# Designing a minibinder against a putative thiamine-phosphate pyrophosphorylase from Sphingomonas

A histidine sits among arginines on a mostly helical patch of our target, a putative thiamine-phosphate pyrophosphorylase from Sphingomonas. Facing it is a helical minibinder of 79 residues. The structures and binding effects discussed here all come from computer prediction, and none from experiment.

Target sequence: MNRRHLALPRVWILTDERQGEALWNALARLPKSAGVIVRHYSLPLAERLDMARRIREQRRFVAFAGTEKEARQAGAQAIYGAGPRTGLPRLYPVHNHREIRAAERAGAALLLLSPVFPTRSHPGARTLGPHRVARLAASARAPIIALGGMTSVRFRRLERLGALGWAAIDAWIAFHT

Starting binder: MLSKKIKEFIERQAKSFEPSFVEALEEAVKRLKEAGSEEEFDEAADEIYEDLEELYGEEASEVVIKVIIEVERELLEEE

The two are predicted to dock like this:
Amino acid sequence: MNRRHLALPRVWILTDERQGEALWNALARLPKSAGVIVRHYSLPLAERLDMARRIREQRRFVAFAGTEKEARQAGAQAIYGAGPRTGLPRLYPVHNHREIRAAERAGAALLLLSPVFPTRSHPGARTLGPHRVARLAASARAPIIALGGMTSVRFRRLERLGALGWAAIDAWIAFHT
Amino acid sequence: MLSKKIKEFIERQAKSFEPSFVEALEEAVKRLKEAGSEEEFDEAADEIYEDLEELYGEEASEVVIKVIIEVERELLEEE
């Protein structure tokens, strides 16, 4: 079997500098099959590359928030963010049908659809909810990864409704709440 | 007006549920078909989903979602 044709992770953790050392504790608690999206936008590139390489050394799938060149420097296996078609799989953040179509024209490998459920950081923000996720998934060609207020319990429902997987910024909270 | 296709779909999806739920789904379909724009459809769908989930629970709400999707597909095919 060609490893380049293996399925992408269905569960993703997005990193954030507010996590600090808690990131490493969260990674220790998560299945090895979970992917990590390295963001940490406030850090210098060299530190972001080092972080991604550390996570790769743990044998985890890494997507890098940056250019294709930066992702390759990080040893990442995918790119996170909106952008053009590249030689690496792209995890494309989307919020509605129009953005999904754009992401698909750009060859997105996974659609990170958000926000699905309310979060503490944006308590009054409009969210998609299960019915909009299901409707978007029914019309999308690329697989949907649900993001925003997600937990494993909430994902079991969305999986029945057409989501391939889910993502969270704070993996410890997602697995314990 | 409920099409024969949608009525049969509701019967298959809701056969283990209360008759009042079937009636609610049929009323929901009428309301969804009356929407004059995509925005009106989305607003109606939001309200229908929330109301019926509250009244009938999560399992029923998954049927509601399937019905909303089926109605949306039917309306798009009529274009």

The histidine is the target's H131. The binder meets it with helices 3 and 4, which also reach the target's P130, R132, A134, R135, R157, R160 and L161. Every change is made in the binder, and each mutant is compared with the parent, the best design so far.

## D42S

Binder D42, in helix 3, packs against the target's R132 and forms salt bridges with R132 and R135. After D42S, does predicted binding go down?

Yes, it does, and the mutant has no reliable pose. Serine probably cannot replace a negative charge between these arginines.

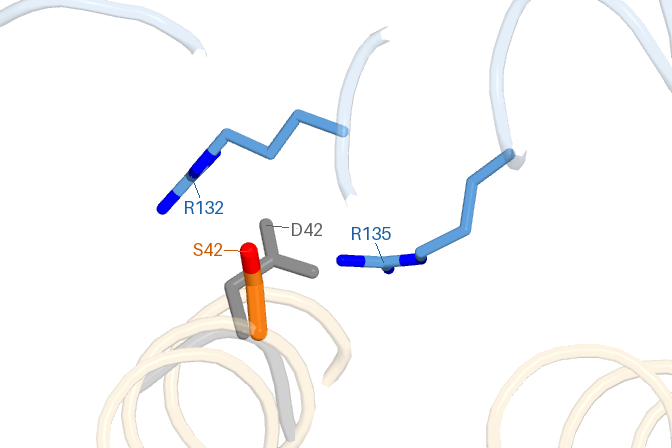
D42S near target R132 and R135, with the mutant laid onto the parent's pose, the old side chain in gray, the new one in orange and target residues in blue. Dashes in these pictures mark polar contacts in a single prediction; a bond that most other predictions lack is treated as absent in the text.

## A45Q

Binder A45, in helix 3, only grazes the target's H131 and R135. Is A45Q harmful or helpful to the complex?

Harmful, the prediction says. The binder cannot be placed with confidence, perhaps because glutamine needs more room than this spot offers.

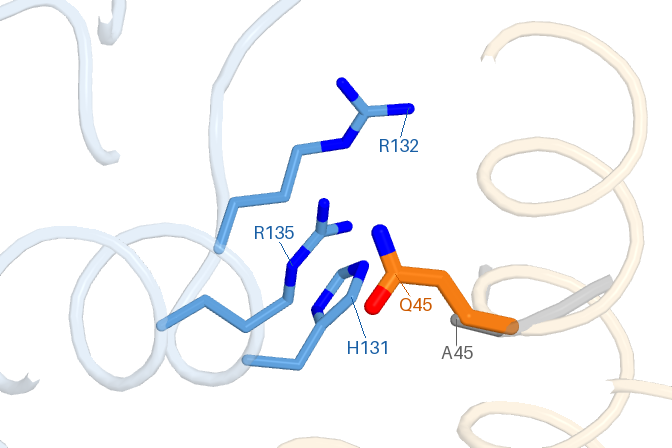
A45Q beside target H131, R132 and R135.

## I69V

Binder I69, in helix 4, rests on the target's A134 and R135. Suppose we swap in valine. Is that an upgrade?

Yes, a large predicted upgrade, and I69V becomes the parent. V69 touches the same residues, while binder I68 now lies against R135 and D42 stops packing on R132. Removing a methylene group may let helix 4 sit more snugly.

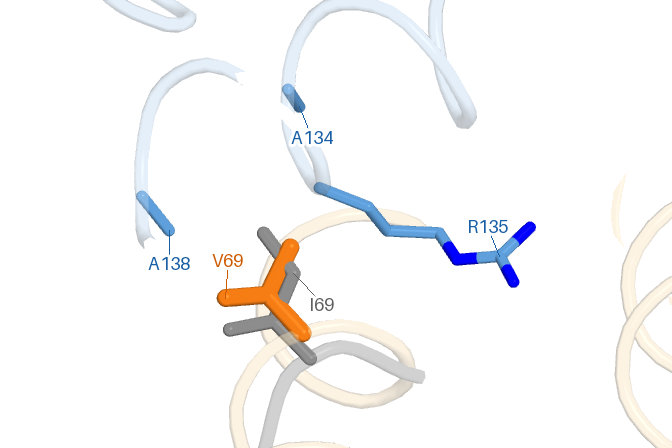
I69V with target A134, R135 and A138.

## E53I

Binder E53, in helix 3, makes a salt bridge with the target's R157. Is binding diminished in the E53I mutant?

Yes, greatly diminished in the model, and no dependable pose emerges. Isoleucine offers the arginine neither charge nor hydrogen bonds, which likely matters here.

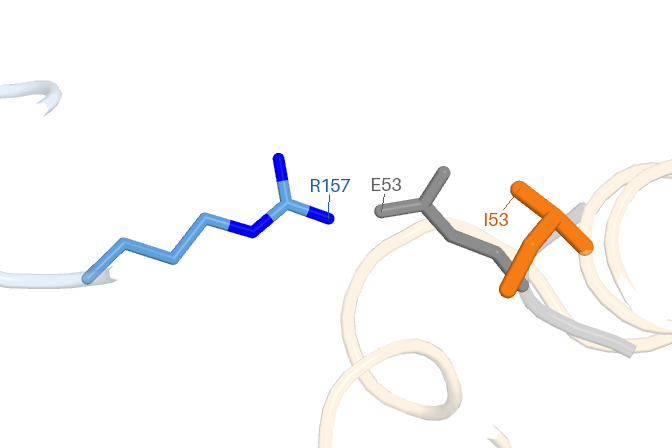
E53I next to target R157.

## E53K/E62R

Binder E53 pairs with the target's R157, and E62, in helix 4, with its R160. With both charges reversed, does predicted binding fall?

Yes, steeply, and the pose becomes uncertain. Positive side chains facing arginines probably repel them, though we cannot divide the blame between the changes.

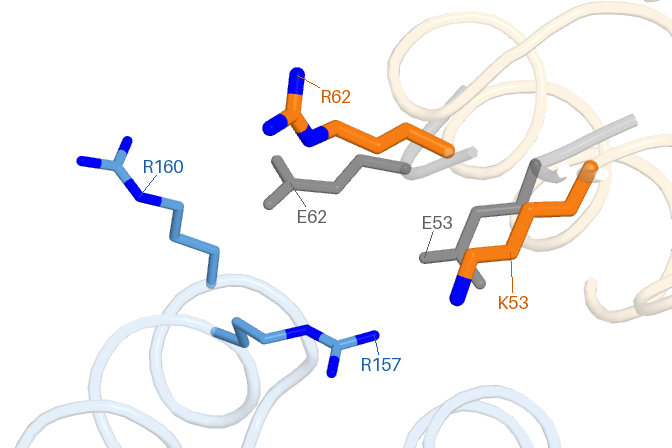
E53K/E62R with target R157 and R160.

## E62V/K66R

Binder E62 has its salt bridge to the target's R160, while K66, a turn further along helix 4, has no lasting contact. Does E62V/K66R harm or help?

It helps greatly in the prediction, and both changes join I69V in the parent. V62 packs against R157 and R160, and R66 hydrogen-bonds to the backbone of R160 despite their like charges. Binder E59 takes over the salt bridge to R160. The pair seems to add packing and a backbone bond without giving up charge pairing, but neither change is tested alone.

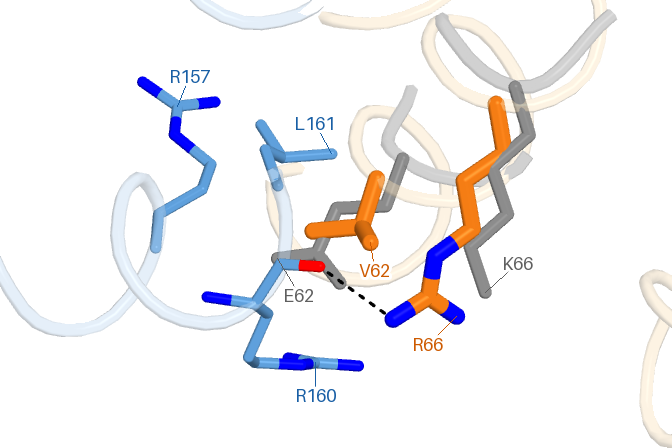
E62V/K66R with target R157, R160 and L161.

## D42E

Binder D42 still pairs with the target's R132 and R135. Would the longer glutamate be an upgrade?

No, the model calls it more of a wash, so D42 stays. E42 makes the same salt bridges, suggesting that charge matters more here than exact length.

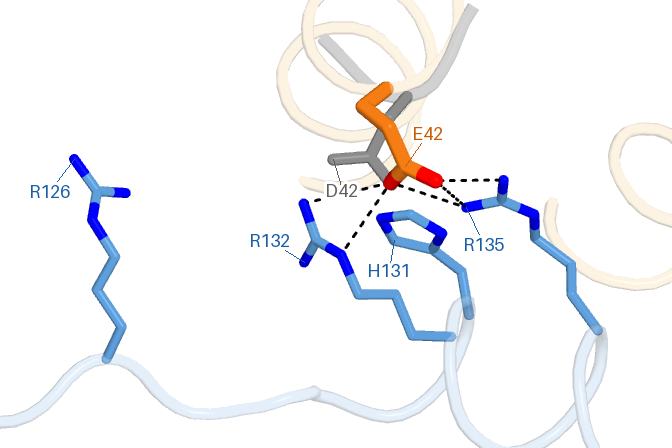
D42E among target R126, H131, R132 and R135.

## D42S in the I69V/E62V/K66R parent

We return to serine in place of binder D42, the partner of target R132 and R135, now with helix 4 remodelled. Is predicted binding diminished?

Yes, diminished again. S42 hydrogen-bonds to R135, but the salt bridges are gone, and binder Y49 and I68 stop packing on H131 and R135, respectively. A neutral hydroxyl seems a poor substitute for the acid.

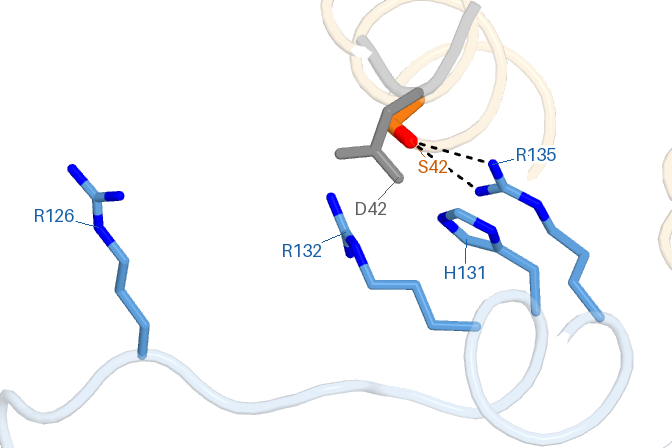
D42S among target R126, H131, R132 and R135.

## Y49K/E72K

Binder Y49, in helix 3, lies on the target's P130 and H131 and hydrogen-bonds to R157. E72, in helix 4, packs against R135 and pairs with its charge. With lysine at both positions, does binding go down?

Yes, the predicted drop is large, with no trustworthy pose. Losing the ring, losing the acid and adding positive charge could each contribute.

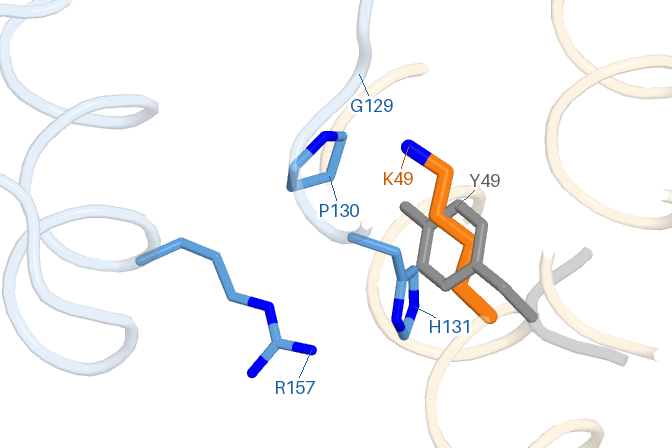
Y49K with target P130, H131 and R157.

## A45N

Binder A45 just brushes the target's H131 and R135. Is asparagine harmful or helpful there?

Very harmful, by the computed result. N45 still hardly touches them, while binder Y49 loses its hydrogen bond to R157 and I68 its packing on R135. As with glutamine, added bulk may disturb the fit nearby.

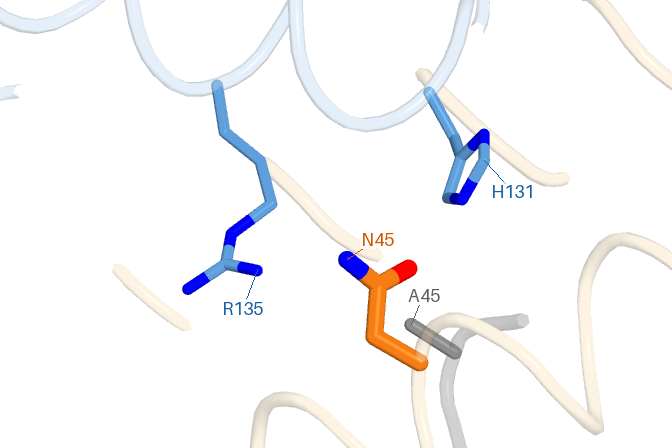
A45N beside target H131 and R135.

## E53Q/R73V

Binder E53 pairs with the target's R157, and R73, in helix 4, lightly touches its A138. Suppose we make E53Q/R73V. Is that an upgrade?

No, a predicted downgrade. Q53 holds R157 by a hydrogen bond only, and V73 has no steady contact. Binder V62 comes off R157, and R66 no longer brings its charge near R160. The lost salt bridge is a plausible cause, but R73V may share the blame.

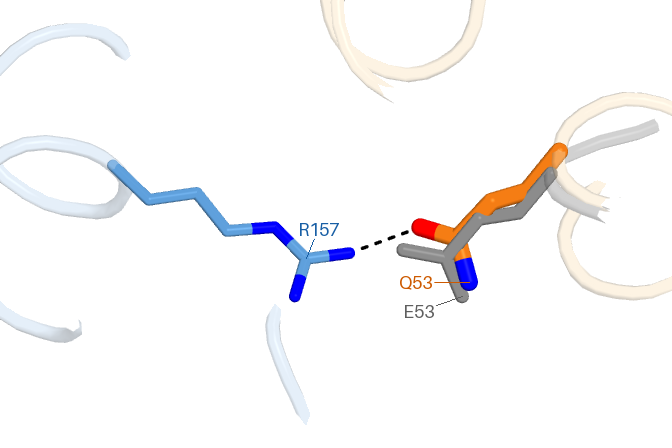
E53Q next to target R157.

## F41L/E72G

Binder F41, in helix 3, and E72 both lie against the target's R135, and E72 also forms a salt bridge with it. Is binding diminished in F41L/E72G?

Yes, sharply, according to the model. L41 scarcely reaches R135, G72 makes no lasting contact, and binder R66 loses its bond to the R160 backbone. Together the changes probably leave R135 poorly covered, and glycine may also loosen the helix.

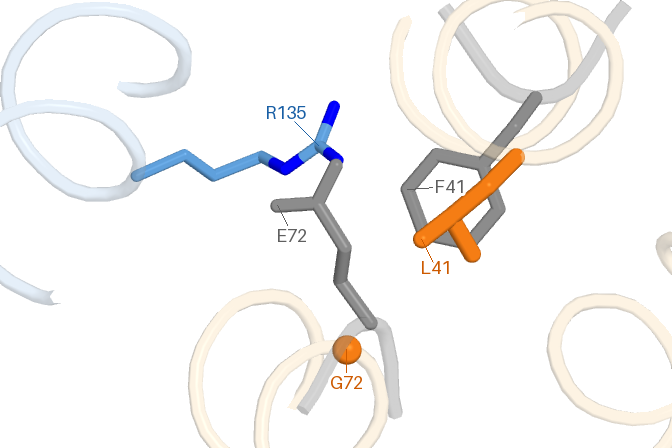
F41L/E72G around target R135.

## A45L/E59D

Binder A45 sits at the very edge of contact with target H131 and R135, and E59, in helix 4, pairs with R160. After A45L/E59D, does predicted binding decline?

Yes, by a lot. L45 does pack on H131 and R135, and D59 keeps the salt bridge, but binder I68 comes away from R135. E59D is not tested alone, yet every larger residue tried at 45 accompanies a decline, so crowding is a reasonable guess. A new contact need not make a better design.

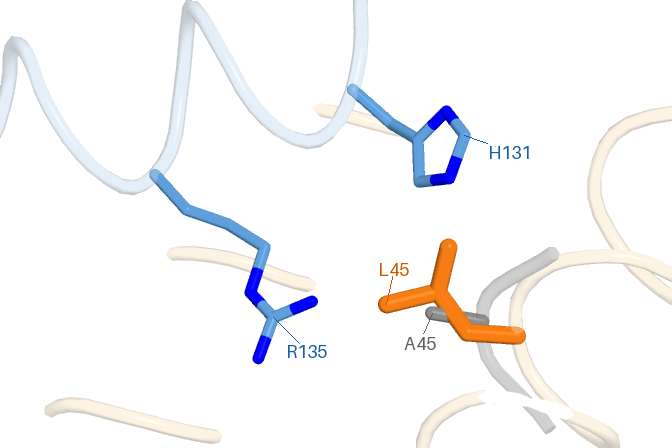
A45L beside target H131 and R135.

## E18P

Binder E18 lies in a loop and has no regular contact with the target. Is E18P harmful or helpful?

Neither: the prediction is roughly neutral, and the parent keeps E18. P18 also stays clear of the target, and the loop apparently tolerates its rigidity.

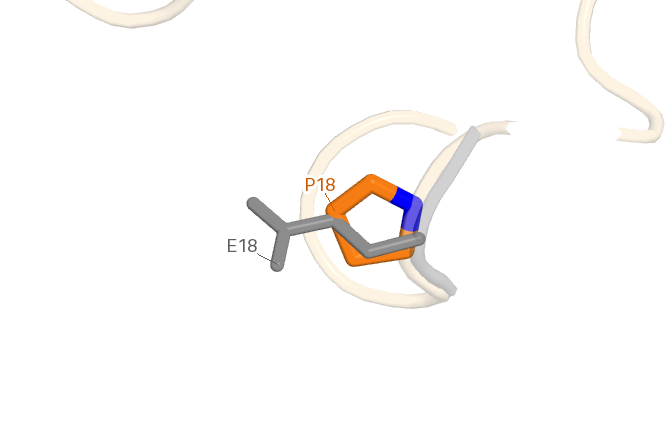
E18P, with no target residue close enough to draw.

## E53D

Binder E53 reaches the target's R157 with its carboxylate. Suppose we shorten it to aspartate. Would that be an upgrade?

No, a large downgrade in the model. The salt bridge survives, but binder Y49 loses its packing on H131, and I68 on R135. The shorter acid may have to pull the binder out of position to reach R157, so length seems to matter as well as charge.

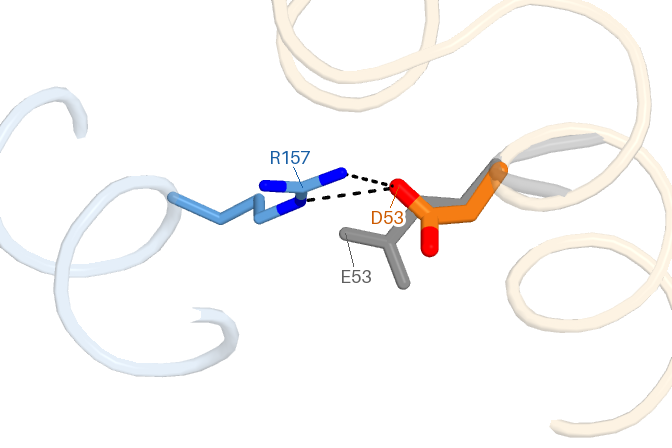
E53D next to target R157, with the parent laid onto the mutant's pose.

## K30R/A60G

Binder K30, in helix 2, and A60, in helix 4, have no steady contact with the target. Is binding diminished in K30R/A60G?

No, predicted binding is enhanced, and both changes are carried forward. Neither new residue engages the target, and binder E58 loses its salt bridge to R157. The contacts do not explain this gain.

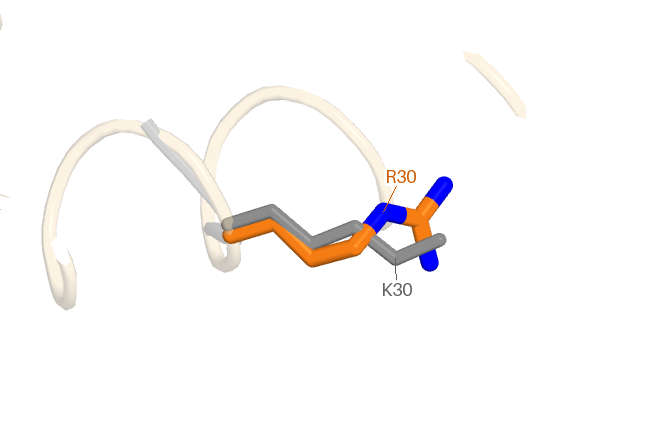
K30R, with no target residue close enough to draw.

## F41L/D42T

Binder F41 rests on the target's R135, and in this parent D42 pairs with R126 as well as R132 and R135. After F41L/D42T, does predicted binding go down?

Yes, far down. L41 loses touch with the target, and T42 keeps only a hydrogen bond to R135. Binder I68 shifts from R135 to H131, and E72 gains a hydrogen bond to H131. The lost charge fits what we see with serine, though the missing ring may also count.

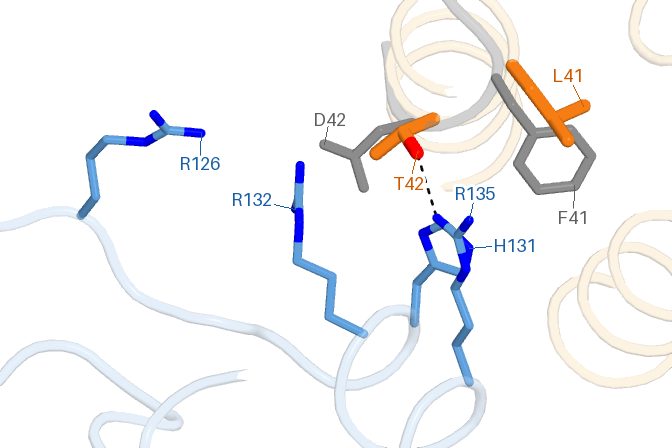
F41L/D42T among target R126, H131, R132 and R135.

## I65W/V69I

Binder I65, in helix 4, nestles against the target's P130, H131 and L161, while V69 lies on A134 and R135. Is I65W/V69I harmful or helpful?

Strongly harmful in the prediction, which finds no convincing pose. V69I undoes a favorable change, and tryptophan may be too large for its niche, although its own effect is not isolated.

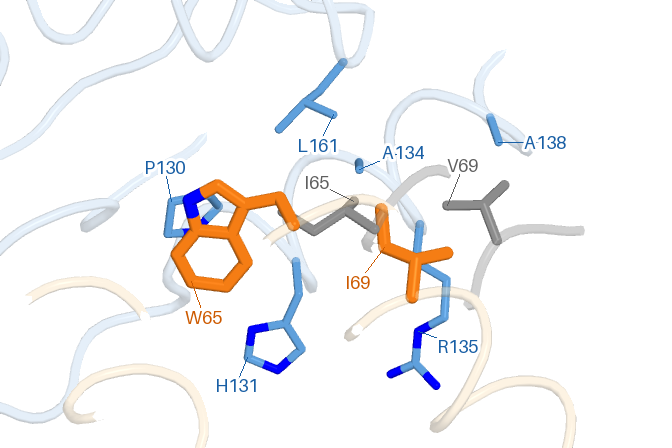
I65W/V69I with target P130, H131, A134, R135 and L161.

## What this target wants from a binder

The best design carries K30R/A60G/E62V/K66R/I69V. It is predicted to bind far better than the starting binder, and its interface is modelled with confidence.

Final binder: MLSKKIKEFIERQAKSFEPSFVEALEEAVRRLKEAGSEEEFDEAADEIYEDLEELYGEEGSVVVIRVIVEVERELLEEE

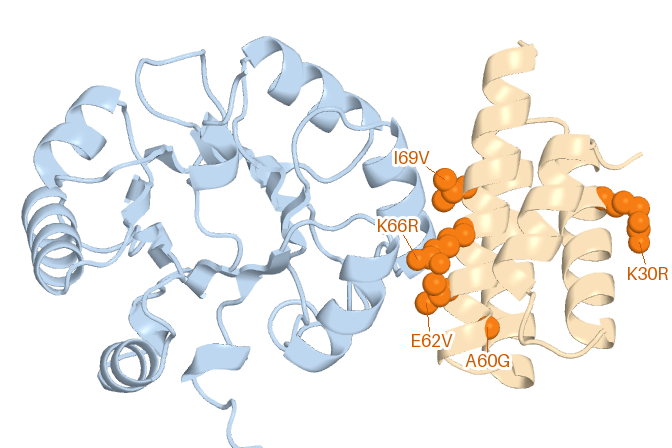
The final complex, with the target in pale blue, the binder in pale orange and the side chains that differ from the start as orange spheres.

The predictions favor compact hydrophobic side chains surrounded by acids. In the middle, binder I65 meets target P130, H131 and L161, and Y49 covers P130 and H131. At 69, valine is preferred to isoleucine against A134 and R135, and alanine fares best of the residues tried at 45. Binder F41, I68 and E72 all pack on R135, with E72 adding a salt bridge.

Around this center, the predictions favor an acid at binder position 42, aspartate or glutamate, facing target R132 and R135, and specifically glutamate at 53 for R157. Binder D46 engages H131 and R132, E58 pairs with R156, E59 pairs with R160, and S61 hydrogen-bonds to R157, though none of these is changed on its own. Not every arginine contact needs an acid: V62 and R66 are favored as a pair, packing on R157 and R160 and bonding to the R160 backbone.

The predictions argue against neutral residues at 42, shortening or neutralizing E53, and extra bulk at 45 or 69. On the evidence of paired changes only, they also disfavor tryptophan at 65, loss of the rings at 41 and 49, loss of the acid at 72, and positive charges in place of the acids that face the target's arginines.